How does a binder grip a helical surface where nonpolar patches lie among many acidic side chains and a few basic ones? Covering the patches releases water, but any charge buried along with them needs a new partner. Here the target is a bacterial four helix bundle protein, and the binder is a nanobody.

Target sequence: MKLDEFGALIKANELFDLVVEDILALERSFGIRRLADQQVGTADFIAANIEEGYGRGSQRVYAQFLIIARGSAQETKGPYGRMKHWFSAEKIEARQSLCDEIIGILTATITTLKSK

Starting nanobody: EVQLVESGGGVVQPGGSLRLSCAASGFTISNYPMYWYRQAAGIERELIASINRRGKTTYVDSVKGRFTISRDNSENTMYLQMNSLRAEDTGLYYCASYLRPNPLYPGDRELYWGQGTLVTVSS

Structure prediction before any mutation:
Amino acid sequence: MKLDEFGALIKANELFDLVVEDILALERSFGIRRLADQQVGTADFIAANIEEGYGRGSQRVYAQFLIIARGSAQETKGPYGRMKHWFSAEKIEARQSLCDEIIGILTATITTLKSK
Amino acid sequence: EVQLVESGGGVVQPGGSLRLSCAASGFTISNYPMYWYRQAAGIERELIASINRRGKTTYVDSVKGRFTISRDNSENTMYLQMNSLRAEDTGLYYCASYLRPNPLYPGDRELYWGQGTLVTVSS
């Protein structure tokens, strides 16, 4: 499978752009700045770890990097639940659902890579 | 070692323009999202613009249409073109990126900043 056709990477790139848009919408908001800055980094590292694992060229190493990418997806999902004062419930649910889609694809892919 | 160095700040009149530079060393800027932050007096540092690794740019509403990020990958340098400057644009401008400090620990990430460059917009 070509990397640019991998559903988890496609969705991770979409999530990153949405997270950046969400954080930019918080301009001058009180009390959230540190969490907002961390959110951008965790969202980026989903795609970064998928890409790095793919580039290393072994299935075993690739699976290890996908496990890390899945951790980053979980770390992106969690803080949205603490952002109810800044974002609508509908937006929070959409972002967390996208994180869950990414986690599901990564989990299935890791299982496949470890089974051969 | 990772280094980010901002330059190009100065004093300009309202309506004027400045071009900020962010010279990077120790990593290849095209491999990472890059960010511009602004810190005005009495306000926490805020993200104002980003460029993703595919070149898509995103801006906070207050600067959209006036500020433009670009990269020169051959010089490993990011730029922020600031046009139609307003008094509220006054502040310290930082470039930043999230980087892996040690390639042996792929789970570790740190936010790297420059020292900042001061932009003052006053009559």

All structures and binding outcomes here are computed, not measured. Numbering is sequential along each chain and follows no antibody scheme. Every change is in the binder, and each candidate is built on and compared with the current lead, the best design so far.

In CDR3, P106 rests against target F65 and I68, and R109 lies on target F45. What does P106F+R109M do?

Predicted binding is far weaker. F106 keeps only I68, while M109 stays on F45, joined by binder R100. Framework E46 loses its hold on target R28 and R33, suggesting that the whole nanobody shifts, though neither change can be singled out.

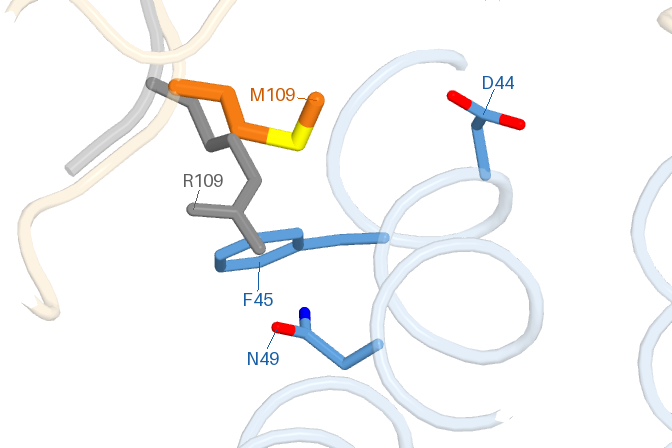
R109M is shown near target D44, F45 and N49, with the old side chain gray, the new one orange and target residues blue. In every panel, a dashed line is a polar contact in that particular model; the description keeps to bonds found in a majority of the models.

K56 in CDR2 forms a salt bridge with target D17. How does K56R, which keeps the charge, compare?

It is predicted to weaken binding greatly, and the complex cannot be modelled reliably. Arginine's broader head may fit poorly here, but there are no dependable contacts to confirm that.

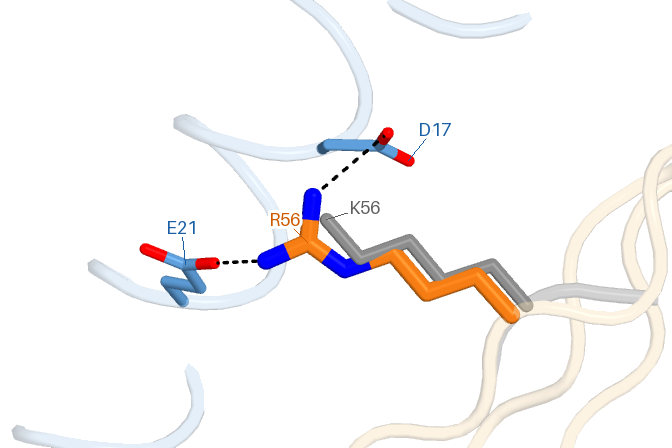
K56R is shown beside target D17 and E21.

R100 in CDR3 hydrogen bonds to target N49 and pairs with target E52, while R109 covers target F45. What follows from R100Y+R109N?

Predicted binding is much weaker, and the nanobody's placement becomes uncertain. Removing two positive charges from a loop facing an acidic surface is a plausible cause, although their separate costs are unknown.

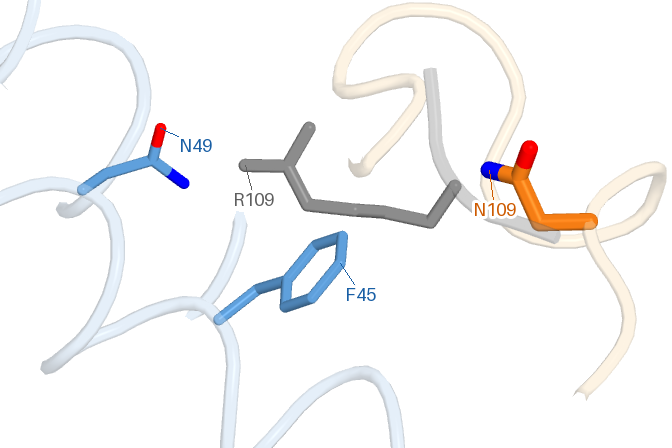
R109N is shown near target F45 and N49, with the variant laid onto the earlier design's pose.

Y98 in CDR3 sits on target G41 and F45 and hydrogen bonds to the backbone of target D37. What happens when Y98F removes its hydroxyl?

Predicted binding is stronger, and this candidate becomes the current lead. F98 settles against D37, V40 and G41, binder Y37 gains a hydrogen bond to D37, and binder R100 reaches F45. A ring with no hydroxyl to satisfy may lie more comfortably over the flat spot that glycine leaves on the helix.

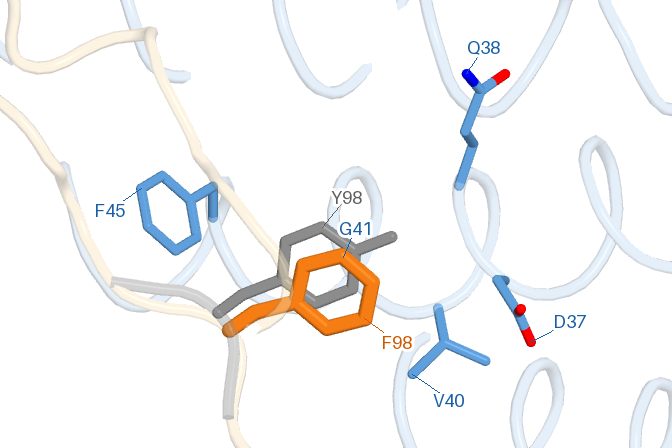
Y98F is shown among target D37, V40, G41 and F45.

With F98 in place, binder K56 still pairs with target D17. What does K56R do in this background?

Again predicted binding is far weaker, with no trustworthy arrangement of the two chains. The repeat suggests that charge alone does not make these side chains interchangeable.

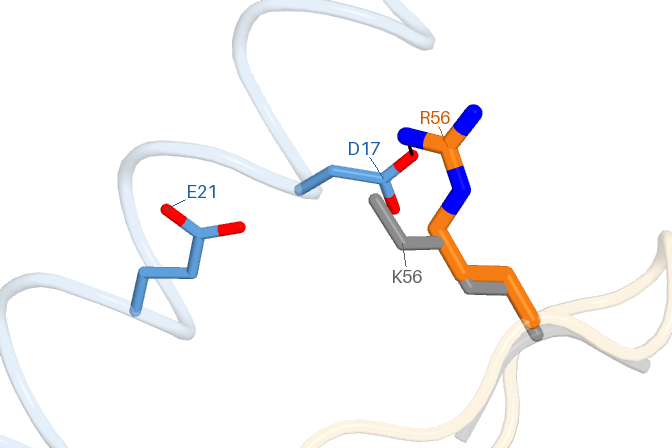
K56R is shown with target D17 and E21.

P33 in CDR1 touches target F16 and D44, and T58 in CDR2 leans on target V20 and L24. How does P33N+T58A fare?

The pair is predicted to strengthen binding, and both changes join Y98F in the current lead. N33 keeps proline's contacts and adds a hydrogen bond to D44, whereas A58 only grazes the target. Binder Y35 also bonds to D44, binder R53 leaves D44 and bonds to target N13, and the backbone of binder S62 bonds to target E27. Binder Y37 lets go of target D37. Better hydrogen bonding around D44 may explain the gain, but the smaller residue at 58 could contribute too.

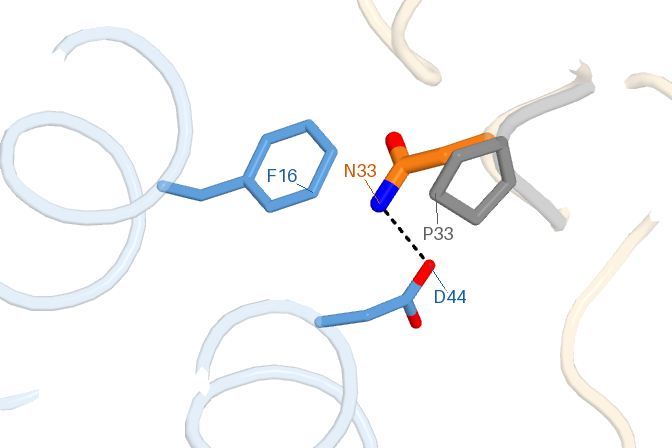
P33N is shown next to target F16 and D44.

Binder F98 now covers target V40, G41, D44 and F45, while D108 in CDR3 just brushes F45. What is the effect of F98N+D108V?

Predicted binding is weaker. N98 hydrogen bonds to D44 and touches F45 but gives up V40 and G41, and V108 remains peripheral. The new bond probably fails to repay the lost ring packing, though the valine may share the blame.

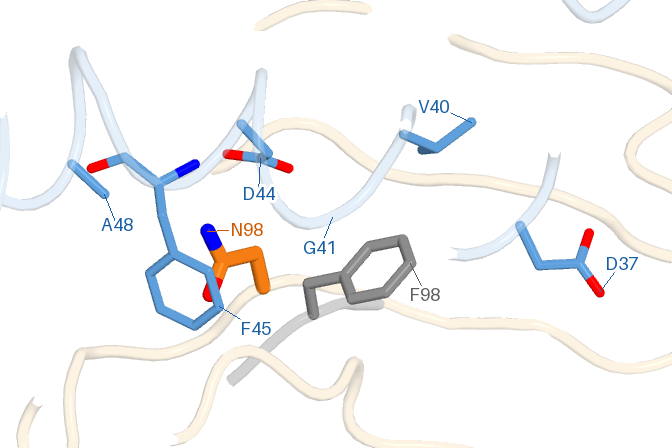
F98N is shown among target V40, G41, D44 and F45.

Binder N33 contacts target F16 and hydrogen bonds to target D44. What comes of lengthening it by one carbon with N33Q?

This change is predicted to weaken binding. Q33 touches both residues but loses the hydrogen bond, and the backbone bond from binder S62 to target E27 also disappears. The longer amide seems poorly placed to meet the carboxylate.

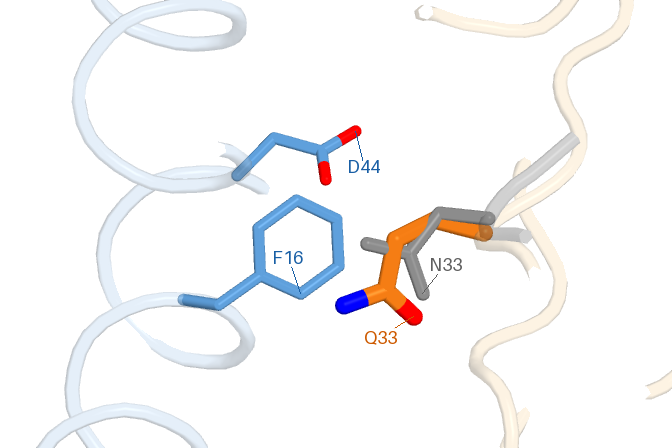
N33Q is shown beside target F16 and D44.

In CDR3, L104 skims target R56, and G107 lies at the fringe of target F45, N49 and I68. What does adding charges through L104R+G107D do?

Predicted binding is about the same, so the current lead stays. D107 rests on I68, and R104 finds no lasting partner. Neither forms a salt bridge, and both charges may remain largely in water.

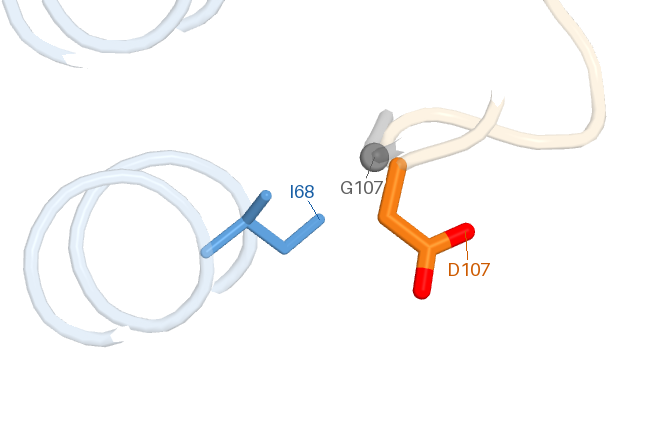
G107D is shown next to target I68.

Binder L104 hardly reaches target R56, while R109 lies on target F45 and now hydrogen bonds to target S72. How do the aromatic rings of L104W+R109Y compare?

They leave predicted binding essentially unchanged. W104 meets target R56 and V61, and Y109 covers G41 and F45 without the S72 bond. Added packing may offset the lost polar contact.

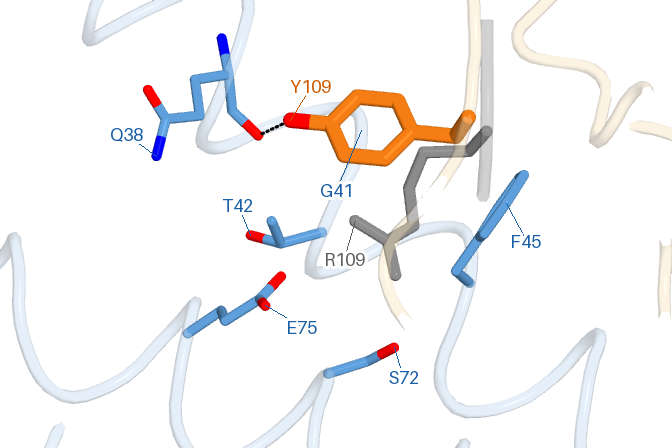
R109Y is shown near target G41, F45 and S72.

Binder A58 makes only glancing contact with target V20, E21 and L24, and F98 spans target V40, G41, D44 and F45. What results from A58K+F98L?

Predicted binding is weaker. K58 lies along target D17, V20 and E21 without forming a salt bridge, and L98 loses V40 and G41. Asparagine lost the same contacts, which hints that ring shape matters at 98, although the lysine may carry its own cost.

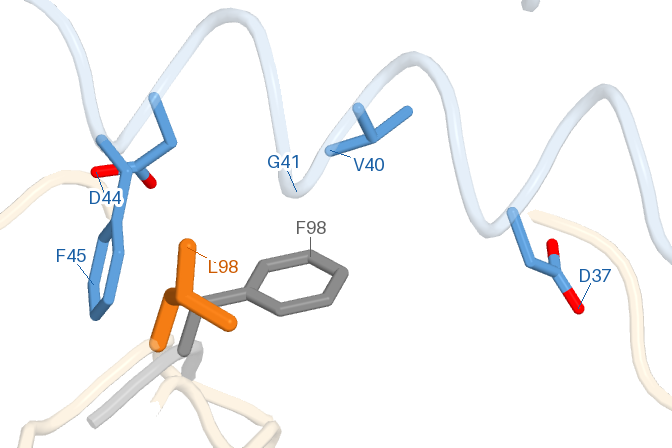
F98L is shown among target V40, G41, D44 and F45.

L111 in CDR3 has no consistent contact with the target. Does L111R make a difference?

Predicted binding holds level. R111 hydrogen bonds to the backbone of target D37, and binder R100 adds packing against target E52. A bond at the rim may be worth little more than the bond to water it replaces.

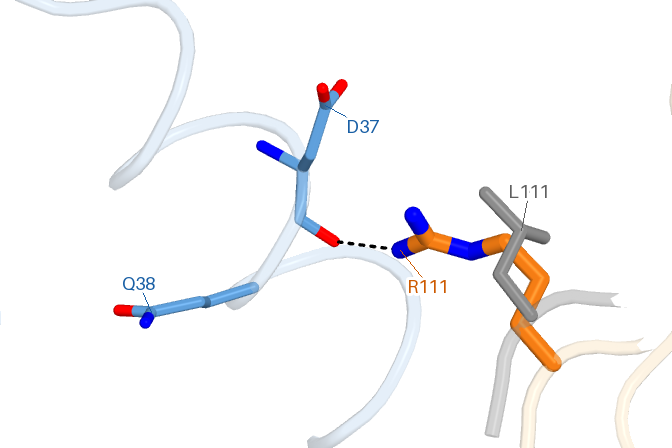
L111R is shown beside target D37 and Q38.

Y59 in CDR2 lightly brushes target L24. What does the larger ring of Y59W do?

There is no appreciable change in predicted binding. W59 is just as marginal to L24, so its extra surface apparently goes unused.

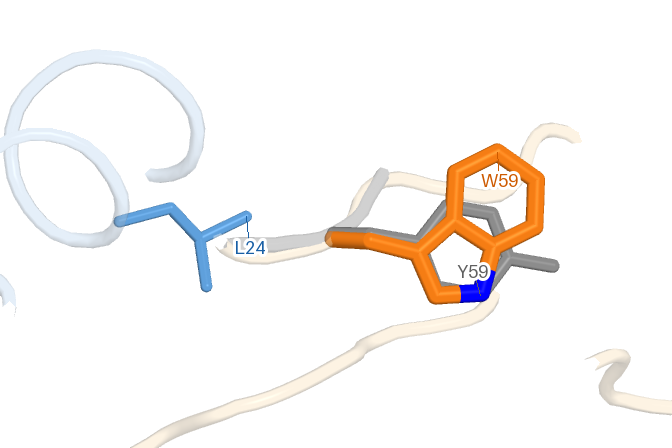
Y59W is shown near target L24.

Y35 in CDR1 touches target F16 and V40 and hydrogen bonds to target D44, while F98 covers target V40, G41, D44 and F45. How does Y35H+F98H fare?

Predicted binding is about equal to that of the current lead. H35 retains only faint contact, and binder S62 loses its backbone bond to target E27, but H98 keeps V40 and G41. That fits a preference for a flat ring at 98. The contacts do not explain why the other losses cost so little.

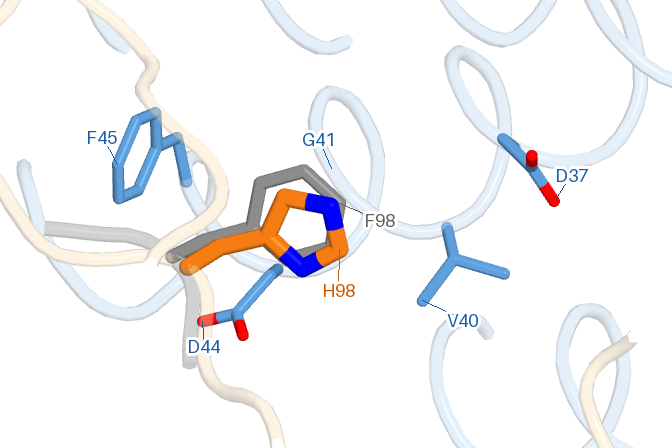
F98H is shown among target V40, G41, D44 and F45.

Binder N33 touches target F16 and bonds to target D44, and R109 touches target F45 and bonds to target S72. What happens with N33H+R109L?

Together they are predicted to weaken binding sharply. H33 stays against F16 and D44, and L109 meets F45 and A48, but both hydrogen bonds vanish. Binder R53 also loses its bond to target N13, and R100 its salt bridge to target E52. The missing D44 bond echoes N33Q and may be part of the cause, but the two changes cannot be separated.

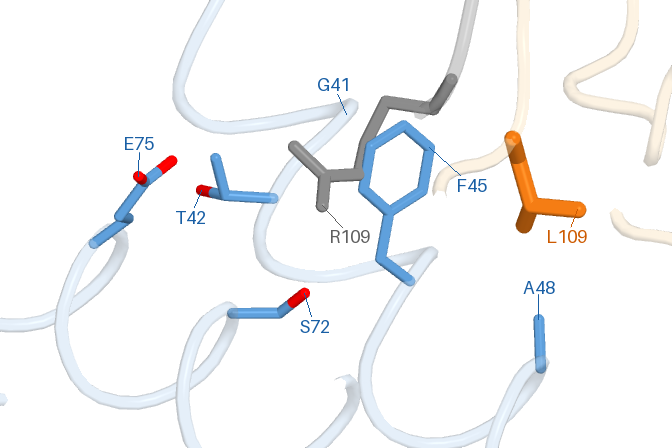
R109L is shown near target F45, A48 and S72.

Binder L104 sits just within reach of target R56. What does a negative charge, L104D, do there?

Predicted binding scarcely moves. D104 remains at the edge of R56 and forms no salt bridge, probably because water screens these exposed charges.

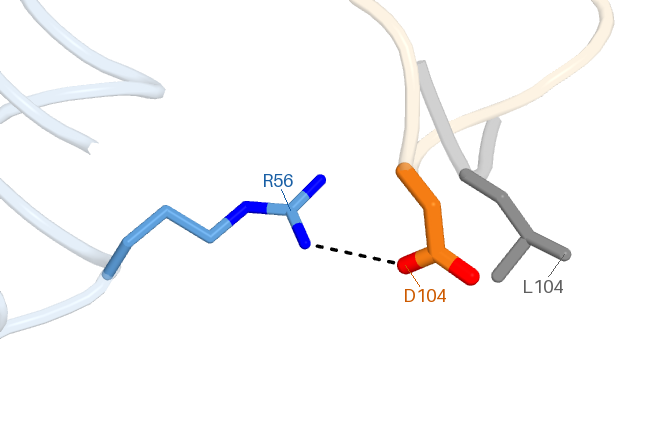
L104D is shown beside target R56.

R54 in CDR2 hydrogen bonds to target N13 and pairs with target D17, while P106 rests on target F65 and I68. What is the effect of R54Q+P106Q?

The candidate roughly ties the current lead in predicted binding. Q106 preserves both contacts, whereas Q54 has no stable partner. D17 may be adequately served by its hydrogen bond to binder N52, or the changes may offset each other.

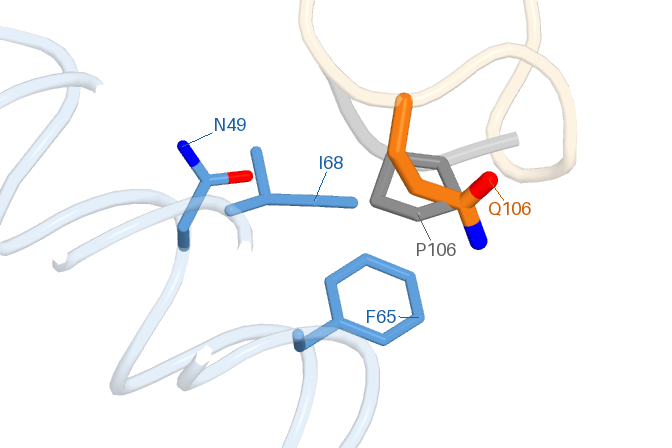
P106Q is shown near target N49, F65 and I68.

L99 in CDR3 grazes target F45, and R109 lies on that ring while bonding to target S72. How does L99Q+R109K compare?

Predicted binding is similar, and the current lead stands. Q99 stays peripheral, while K109 runs along target G41, T42 and F45 and forms a salt bridge with target E75. This may balance the loss of the S72 bond and of binder S62's backbone bond to target E27.

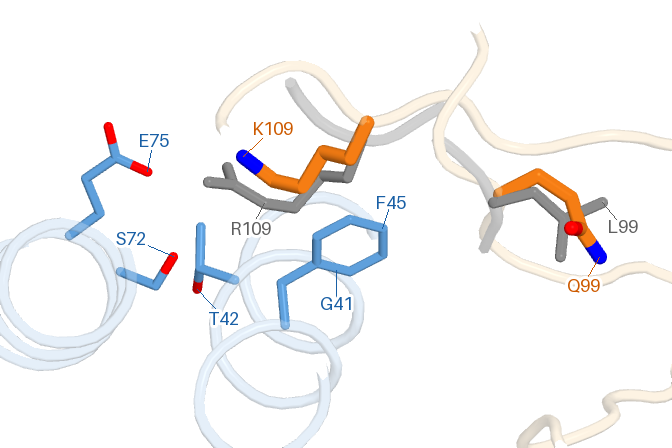
L99Q+R109K is shown near target G41, T42, F45, S72 and E75.

The best design overall carries P33N+T58A+Y98F. Its predicted binding is far stronger than that of the starting nanobody, and its interface is modelled with confidence.

Final sequence: EVQLVESGGGVVQPGGSLRLSCAASGFTISNYNMYWYRQAAGIERELIASINRRGKTAYVDSVKGRFTISRDNSENTMYLQMNSLRAEDTGLYYCASFLRPNPLYPGDRELYWGQGTLVTVSS

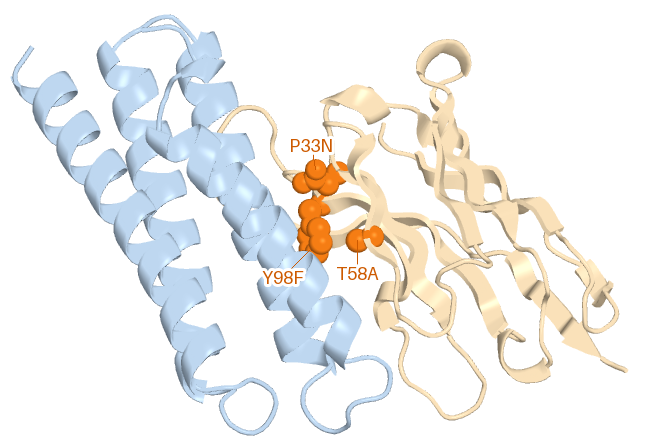
The whole final complex is shown with the target pale blue, the binder pale orange and the side chains that differ from the start as orange spheres.

The predictions favor a binder that covers the target's F16, V40, G41 and F45 while offering hydrogen bonds to D44 in their midst. Binder position 98 suits a flat ring over V40 and G41, with phenylalanine preferred to tyrosine and histidine tolerated alongside Y35H. Position 33 suits asparagine, a short donor to D44, which arrives together with a small alanine at 58.

Around this center, the modelled interface pairs binder R53 and R100 with target E51 and E52, sets P106 on target F65 and I68, and holds target L24, E27, R28 and R33 through framework residues. Position 109 appears to favor a side chain that covers F45 and ends in a far-reaching polar group, as arginine, lysine and tyrosine do, though it is never changed alone. Extra bulk or charge at 59, 104, 107 and 111 brings no predicted gain.

The predictions most clearly disfavor arginine at 56 and glutamine at 33. With less certainty, because the changes come in pairs, they also argue against histidine at 33, lysine at 58, a residue without a ring at 98, the loss of R100, phenylalanine at 106, and methionine, asparagine or leucine at 109.